Redesigning a nanobody against a Fis family regulator

The target is a Fis family transcriptional regulator from Glaciecola.

Target sequence: MNKTVKKLESNLVRALTVACEQAKLEVSGFEWLTHTAEYSNFPKSLLIRCIFDDDASLHKAKDSAHDLTIIRCIHKALLNAGILLQNPKKHVLFDTEQACEREHEGNWKKRIQTRH

Starting nanobody, numbered sequentially along the chain: QVQLVETGGGLVQPGGSLRLSCTASGFTVSEHFMRWVRQAPGKGLEWLSGISSRRGSTTYADSVKGRFTISRDNAKNTLYLQMNSLQPDDTAVYFCAAKQKPMVAYSLDEADRAYWGQGTQVTVSS

Folding the sequences together gives this model.
């Protein structure tokens, strides 16, 4: 699966970059995203973590339904890349830099490996 | 050219106060998650406090909560740490750090990258 997985991941990364750039223009406080996937169970295993600067910005986005805006940006970009998600909401998680600082001293590798 | 310069360290008696400054050049402090970290003699790095890039939301380690205050002055592009009720075990080199803004779908190494200052010594002793 080396060459096929590399091509799929490269395609996914390109699509998620488009989604992130668009979402940052539309949603205040949204900073970046990252993904995890098991390519033996793709796209079902795909998880996309959308990171806000702090808890207050994430709360405000959820109160104004801007979290749904991010999900729509992701869904559109993945669809354009030929990646079909039946329920995009199930694949998107939200988190904050502030929570990572508080709980894992700013270490995202540790936070992502210890949380699902 | 990115640079962070800490100042304001020195010798202080137990119970005393100091204010550390961290002046940035090459980037805007309000656009980054900023933090203070210290390293006591023979110890690892200890995270102390952070301030978010937009709202300026603050977070503190339990060991310094109530005694230390992180703040920033955006006009001076400067981060501060006000330290009150200092104790001998607060003796350390104090660093400021700015989290880099990662881009999408990058390695986790990029998420954990930061710019660091050179540090300023704080010594709490009679």
């Amino acid at each position: 699966m080396n060459k096929t997985v590399k091509k799929l991941e490269s395609n996914l990364v390109r699509a998620l970059t488009v989604a992130c750039e668009q979402a940052k223009l539309e949603v205040s406080g949204f900073e970046w995203l990252t993904h995890t996937a098991e390519y033996s169970n793709f796209p079902k295993s795909l998880l996309i973590r959308c990171i806000f600067d702090d808890d207050a910005s994430l709360h405000k986005a959820k109160d104004s339904a801007h979290d749904l805006t991010i999900i729509r940006c992701i869904h559109k970009a993945l669809l354009n890349a030929g990646i079909l998600l039946q329920n995009p909401k199930k694949h998107v998680l939200f988190d904050t830099e502030q929570a990572c600082e508080r709980e894992h001293e700013g270490n995202w590798k540790k936070r992502i490996q210890t949380r699902h | 050219q990115v640079q962070l310069v800490e100042t304001g360290g020195g010798l202080v008696q137990p119970g005393g106060s100091l204010r550390l400054s961290c002046t940035a050049s090459g980037f805007t402090v309000s656009e980054h998650f900023m933090r203070w970290v210290r390293q006591a003699p023979g110890k690892g790095l200890e995270w102390l406090s952070g301030i978010s890039s937009r709202r300026g939301s603050t977070t503190y380690a339990d060991s310094v909560k109530g005694r230390f205050t992180i703040s920033r002055d955006n006009a001076k592009n400067t981060l501060y740490l006000q330290m009150n009720s200092l104790q001998p075990d607060d003796t350390a080199v104090y660093f400021c750090a700015a989290k880099q803004k990662p881009m999408v779908a990058y390695s986790l190494d990029e998420a954990d990258r930061a710019y660091w200052g050179q540090g300023t010594q704080v010594t709490v002793s009679s």

All structures and binding effects described here are predicted, not measured.

Q: What happens on changing binder lysine 99 to glycine and alanine 111 to phenylalanine? In CDR3, Lys99 forms a salt bridge with target Glu97 and hydrogen-bonds to the Gly106 backbone, while Ala111 touches target Trp32 and Trp108.

A: The pair is predicted to be very harmful, so the starting design remains the incumbent. No reliable binding arrangement emerges. Lost charge pairing or crowding could be responsible.

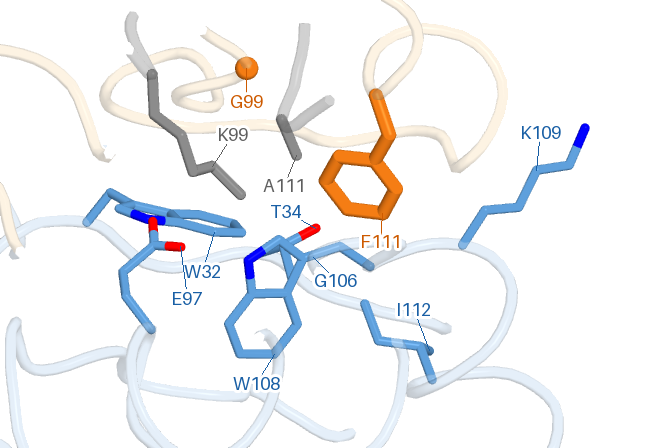
Lysine 99 to glycine and alanine 111 to phenylalanine, with old side chains gray, new ones orange, and target residues, including Trp32, Glu97 and Trp108, blue. The close-ups each come from a single predicted structure, whose polar contacts are dashed; the discussion ignores those that don't recur across predictions.

Q: What about binder arginine 55 to glycine with tyrosine 106 to threonine? Arg55 in CDR2 contacts target Asp54 and Ala56, near the similarly charged Lys60. Tyr106 in CDR3 grazes target Thr34.

A: This candidate is predicted to be harmless but no better, and is set aside. Gly55 makes a backbone hydrogen bond to target Asp53, and Thr106 meets target Val13. Losses elsewhere, including binder Arg54's salt bridge to Asp53, may offset these gains.

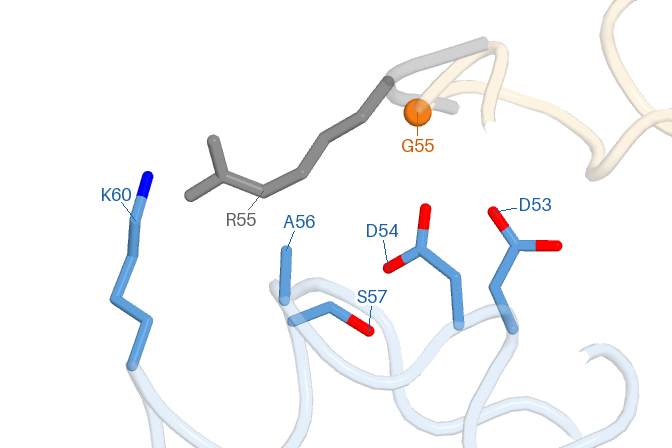
Arginine 55 to glycine near target Asp53, Asp54, Ala56 and Lys60.

Q: How does binder proline 102 to isoleucine fare? This CDR3 proline rests against target Trp32.

A: The replacement is predicted to be helpful and joins the incumbent. Ile102 touches the same tryptophan, but its branched hydrophobic side chain may cover the ring better.

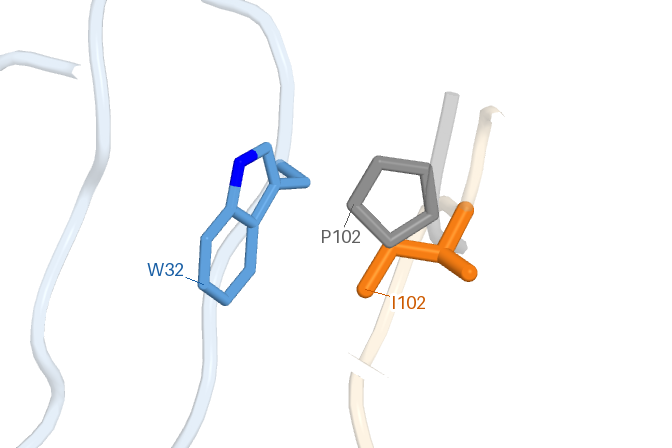
Proline 102 to isoleucine beside target Trp32.

Q: What follows from binder methionine 103 to leucine? In CDR3, Met103 contacts target Cys20 and Glu21 and hydrogen-bonds to Leu33, backbone to backbone.

A: The incumbent stays, as leucine is predicted to be harmless without being an advance. It keeps those contacts and adds target Lys24, suggesting that either hydrophobic side chain fits.

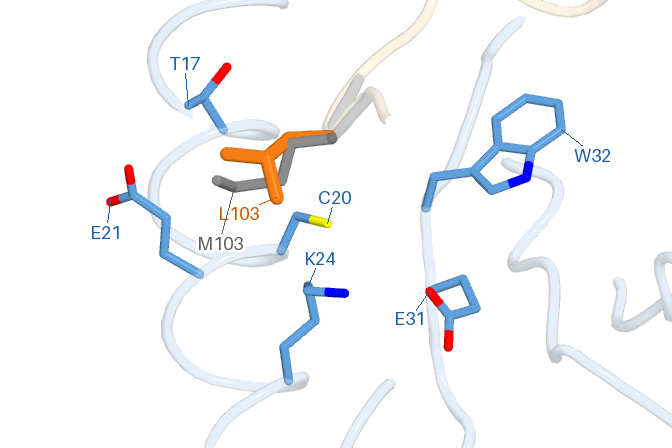
Methionine 103 to leucine near target Cys20, Glu21 and Lys24.

Q: With Ile102 present, what comes of binder arginine 55 to glycine and tyrosine 106 to threonine? Arg55 touches target Asp54 and Ala56, and Tyr106 now lies against target Val13.

A: Here the pair is predicted to be helpful, and both replacements are kept. Thr106 retains Val13. Binder Ser53, Arg54 and Gly55 gain backbone hydrogen bonds to target Asp53, although Arg54 loses its salt bridge to target Glu31. Flexible glycine may let CDR2 settle, but its effect is not isolated, and the benefit evidently depends on the surrounding sequence.

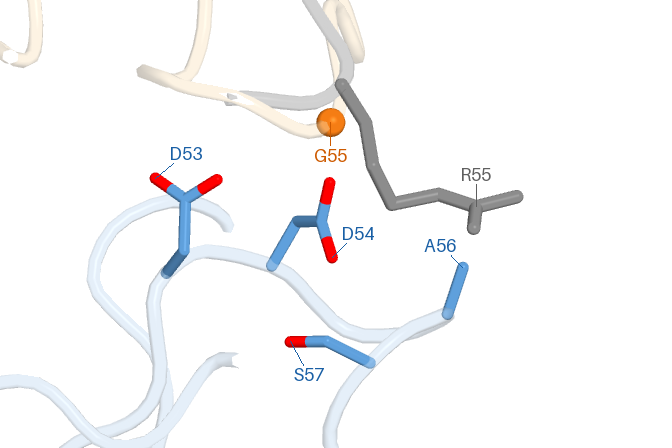
Arginine 55 to glycine beside target Asp53, Asp54 and Ala56.

Q: What does binder serine 52 to threonine do? This CDR2 serine hydrogen-bonds to target Asp54.

A: It is predicted to be harmful and is dropped. Thr52 bonds to target Asp53 instead and touches Gln98, while binder Phe33 loses Gln98 and binder Ser57 stops nestling against Asp54. The extra methyl group probably disturbs a close fit.

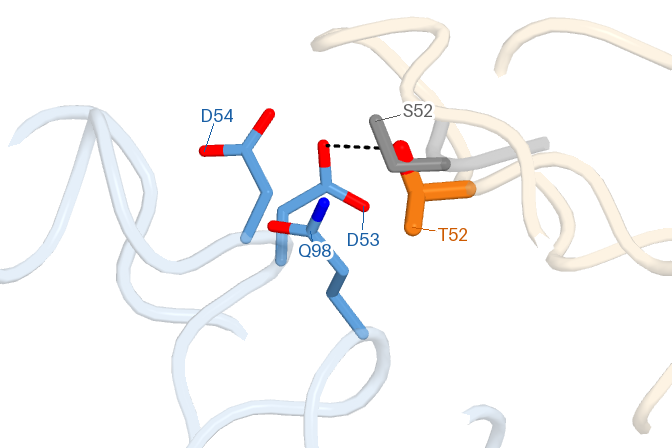
Serine 52 to threonine among target Asp53, Asp54 and Gln98.

Q: How about binder serine 53 to alanine with alanine 105 to valine? Ser53 in CDR2 hydrogen-bonds to target Asp53 through side chain and backbone. Ala105 in CDR3 touches target Trp32 and makes backbone bonds to Leu33 and Thr34.

A: The combination is predicted to be harmful, and neither is kept. Ala53 lacks the hydroxyl bond. Val105 adds contact with target Thr34, while binder Ile102 loses target Trp32. Either loss could matter.

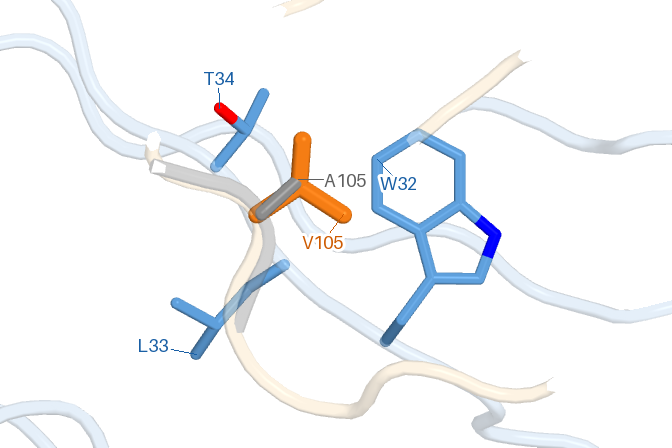
Alanine 105 to valine beside target Trp32, Leu33 and Thr34.

Q: What results from binder phenylalanine 33 to tyrosine and isoleucine 102 to proline? Phe33 in CDR1 lies against target Glu97, Gln98 and Glu101, and Ile102 against target Trp32.

A: Together they are predicted to be very harmful, leaving the incumbent in place. Tyr33 keeps the same partners, but Pro102 only skims Trp32. Poorer coverage of that ring is a plausible cause, though tyrosine may contribute.

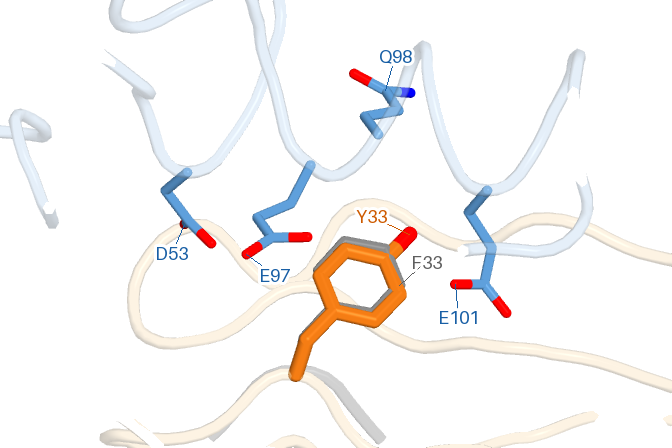
Phenylalanine 33 to tyrosine near target Glu97, Gln98 and Glu101.

Q: What if binder methionine 103 to leucine accompanies aspartate 112 to asparagine? Met103 contacts target Cys20, Glu21 and Leu33. Asp112 in CDR3 touches target Asn107 and Trp108 and bonds to the backbones of Trp108 and Lys109.

A: This candidate is predicted to be helpful and becomes the incumbent. Leu103 adds target Lys24, and Asn112 hydrogen-bonds to target Asn107 and the Trp108 backbone. Binder Gly55 loses its bond to target Asp53, and binder Asp109 its salt bridge to target Lys109. Since leucine alone changes little in an earlier background, the neutral amide may supply the benefit, alone or with leucine.

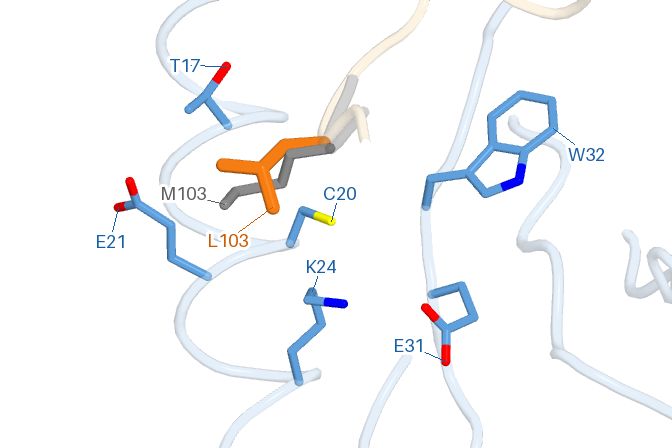
Methionine 103 to leucine beside target Cys20, Glu21 and Lys24.

Q: How does binder glycine 55 to lysine fare? Gly55 now only brushes target Asp53 and Asp54.

A: Lysine is predicted to be harmful, so glycine stays. No salt bridge forms, and binder Ser53 and Arg54 lose their hydrogen bonds to target Asp53. Loop shape seems to matter more here than added positive charge.

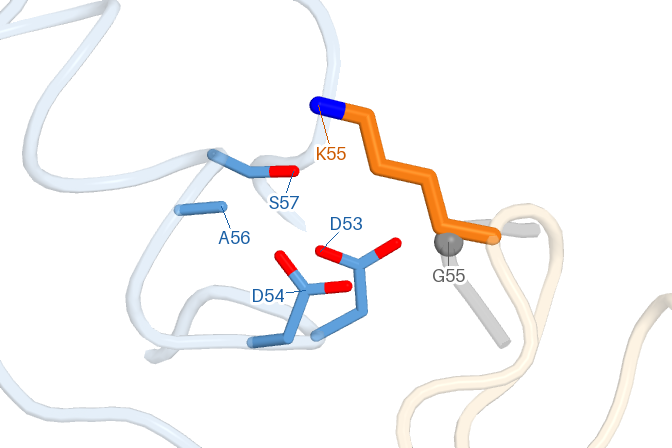
Glycine 55 to lysine near target Asp53, Asp54, Ala56 and Ser57.

Q: What about binder phenylalanine 33 to histidine with serine 53 to arginine? Phe33 touches target Glu97, Gln98 and Glu101, while Ser53 bonds to target Asp53.

A: The pair is predicted to be harmless, with no clear gain, and is not adopted. His33 hydrogen-bonds to target Glu101, and Arg53 forms a salt bridge with target Glu31. These may merely balance the lost Gln98 contact and serine hydroxyl bond.

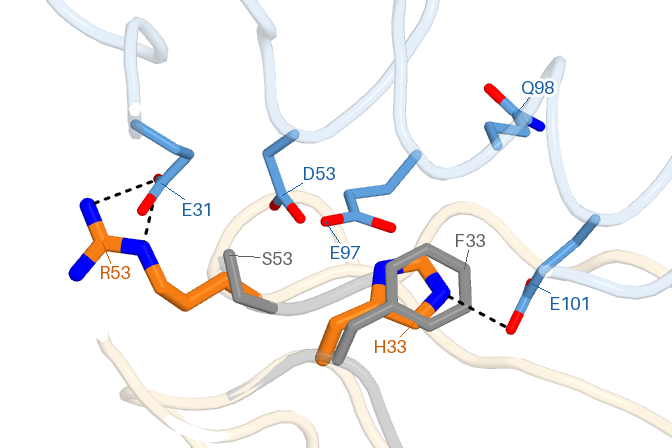
Phenylalanine 33 to histidine and serine 53 to arginine near target Glu31, Asp53 and Glu101.

Q: What comes of binder serine 52 to lysine and glycine 55 to lysine? Ser52 bonds to target Asp54, and Gly55 grazes target Asp53 and Asp54.

A: The incumbent holds, as this candidate is predicted to be very harmful. Lys52 pairs with target Asp53, but Lys55 finds no lasting partner. Binder Ser53 and Arg54 lose their backbone bonds to Asp53, and binder Phe33 loses target Gln98, suggesting that the long side chains disrupt the fit.

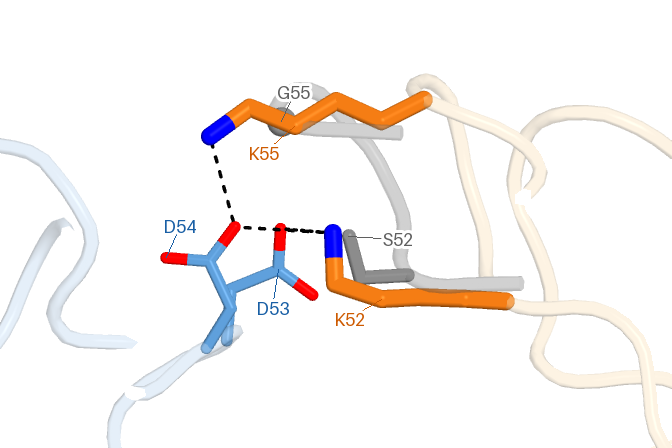
Serine 52 to lysine and glycine 55 to lysine beside target Asp53 and Asp54.

Q: What follows from binder lysine 99 to valine and alanine 105 to threonine? Lys99 touches target Trp32 and forms a salt bridge with Glu97. Ala105 lies along target Trp32, Leu33 and Thr34.

A: These replacements are predicted to be very harmful and are discarded. Val99 scarcely reaches Glu97, while Thr105 keeps the backbone bonds and presses against Thr34. The missing salt bridge, added bulk beside the strand, or both may be responsible.

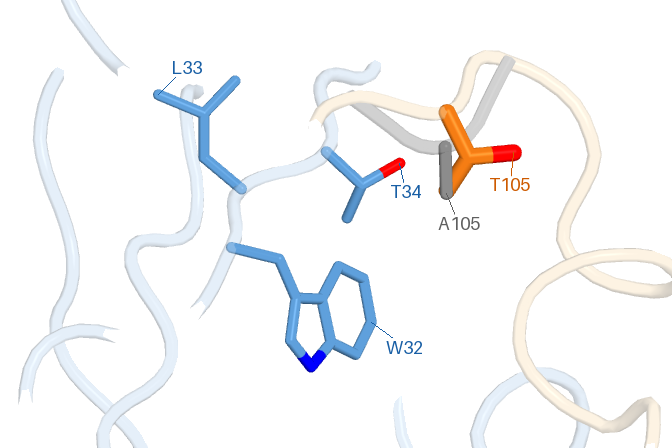
Alanine 105 to threonine along target Trp32, Leu33 and Thr34.

Q: Starting from those same contacts, how do binder lysine 99 to asparagine and alanine 105 to arginine fare?

A: They are predicted to be very harmful, and neither is retained. Asn99 hydrogen-bonds to target Glu97 without pairing charges. Arg105 keeps the backbone bonds, but binder Ile102 and Ala111 lose target Trp32. Weaker attraction and disturbed packing are both plausible causes.

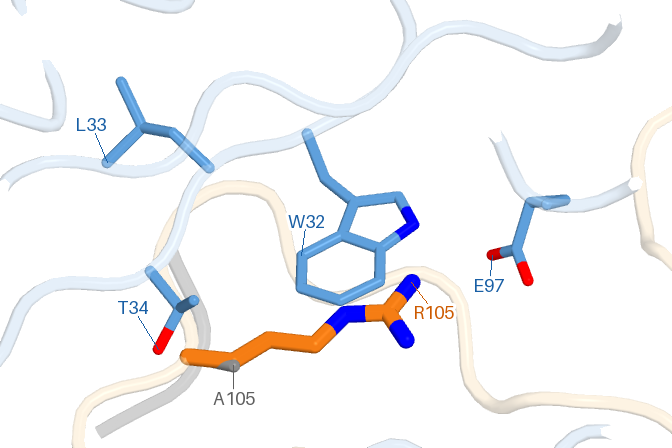
Alanine 105 to arginine with target Trp32, Leu33, Thr34 and Glu97.

Q: What happens with binder glutamine 100 to glutamate and isoleucine 102 to proline? Gln100 in CDR3 has no consistent target partner, while Ile102 touches target Trp32.

A: This pair is predicted to be very harmful and is dropped. Glu100 also lacks a partner, Pro102 only brushes target Glu31 and Trp32, and binder Lys101 approaches the similarly charged target Lys24. Proline again seems to cover Trp32 poorly, though glutamate's share is unknown.

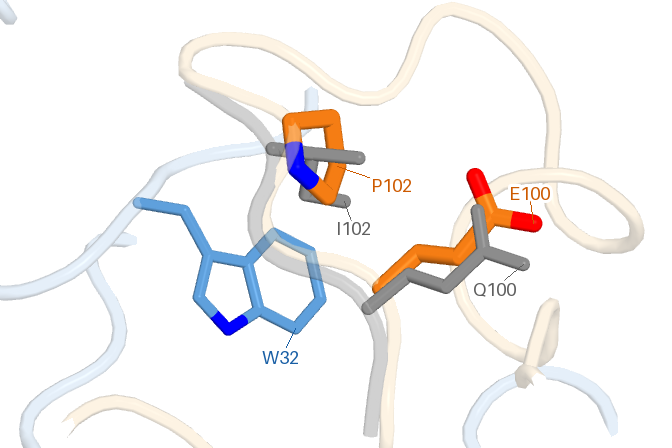
Isoleucine 102 to proline and glutamine 100 to glutamate with target Trp32.

Q: What does binder serine 52 to arginine do? Ser52 sits against target Asp54 and hydrogen-bonds to it.

A: Arginine is predicted to be very harmful, so serine remains. Despite new salt bridges to target Asp53 and Asp54, binder Ser53 and Ser57 lose hydrogen bonds to those residues, and binder Phe33 loses target Gln98. The site probably lacks room for a larger side chain.

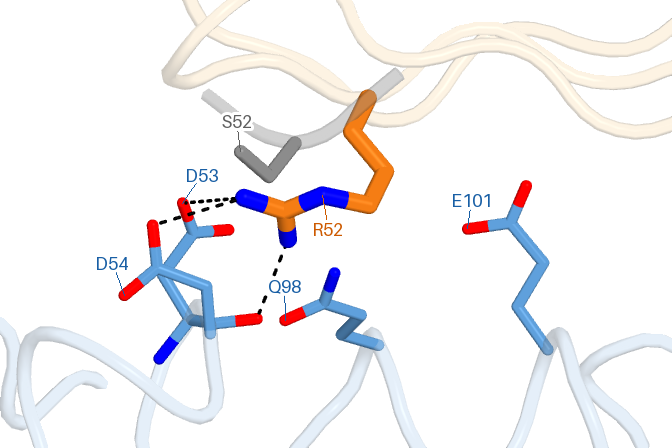
Serine 52 to arginine among target Asp53, Asp54 and Gln98.

Q: How does binder alanine 105 to valine fare alone? Ala105 touches target Trp32 and makes backbone bonds to Leu33 and Thr34.

A: It is predicted to be very harmful and is not kept. Val105 preserves those bonds and leans on Thr34, but binder Ile102 loses target Trp32. Even modest extra bulk seems to unsettle the neighboring fit.

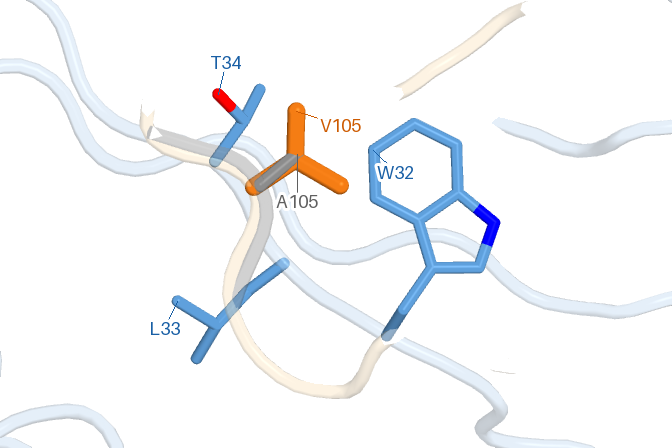
Alanine 105 to valine along target Trp32, Leu33 and Thr34.

The best design is predicted to bind far better than the start. It carries arginine 55 to glycine, proline 102 to isoleucine, methionine 103 to leucine, tyrosine 106 to threonine and aspartate 112 to asparagine.

Final sequence: QVQLVETGGGLVQPGGSLRLSCTASGFTVSEHFMRWVRQAPGKGLEWLSGISSRGGSTTYADSVKGRFTISRDNAKNTLYLQMNSLQPDDTAVYFCAAKQKILVATSLDEANRAYWGQGTQVTVSS

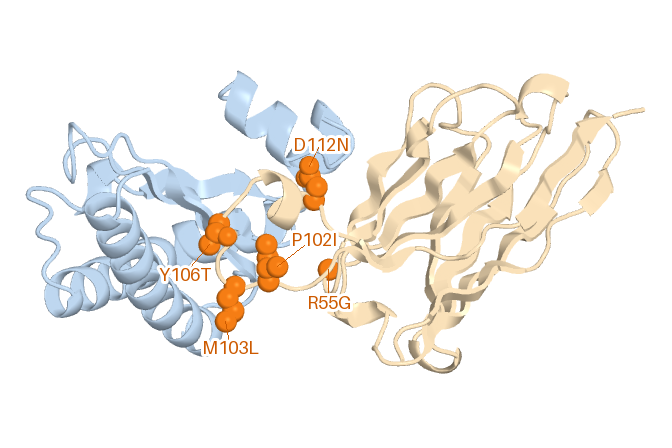
The final complex, with the target pale blue, the binder pale orange, and side chains that differ from the start as orange spheres.

The predictions favor a CDR3 whose backbone bonds to the target strand at Leu33 and Thr34, with hydrophobic side chains around it. Binder Ile102 and the small Ala105 and Ala111 meet target Trp32, while binder Leu103 and Val104 lie against the helix bearing target Leu16 and Cys20. The favored design also keeps positive Lys99 opposite target Glu97, with Thr106 beside target Val13 and neutral Asn112 beside target Asn107.

In CDR2, the predictions favor small Ser52 and flexible Gly55, preserving the loop's hydrogen bonds to target Asp53 and Asp54. Binder Phe33, Arg35 and Trp47 complete the interface around target Glu101. The predictions argue against enlarging binder position 52 or 105, placing lysine at 55, or restoring proline at 102. Removing Lys99 also looks costly, though it is only tried alongside other replacements. On this acidic surface, a new salt bridge is not expected to repay disrupting the contacts around it.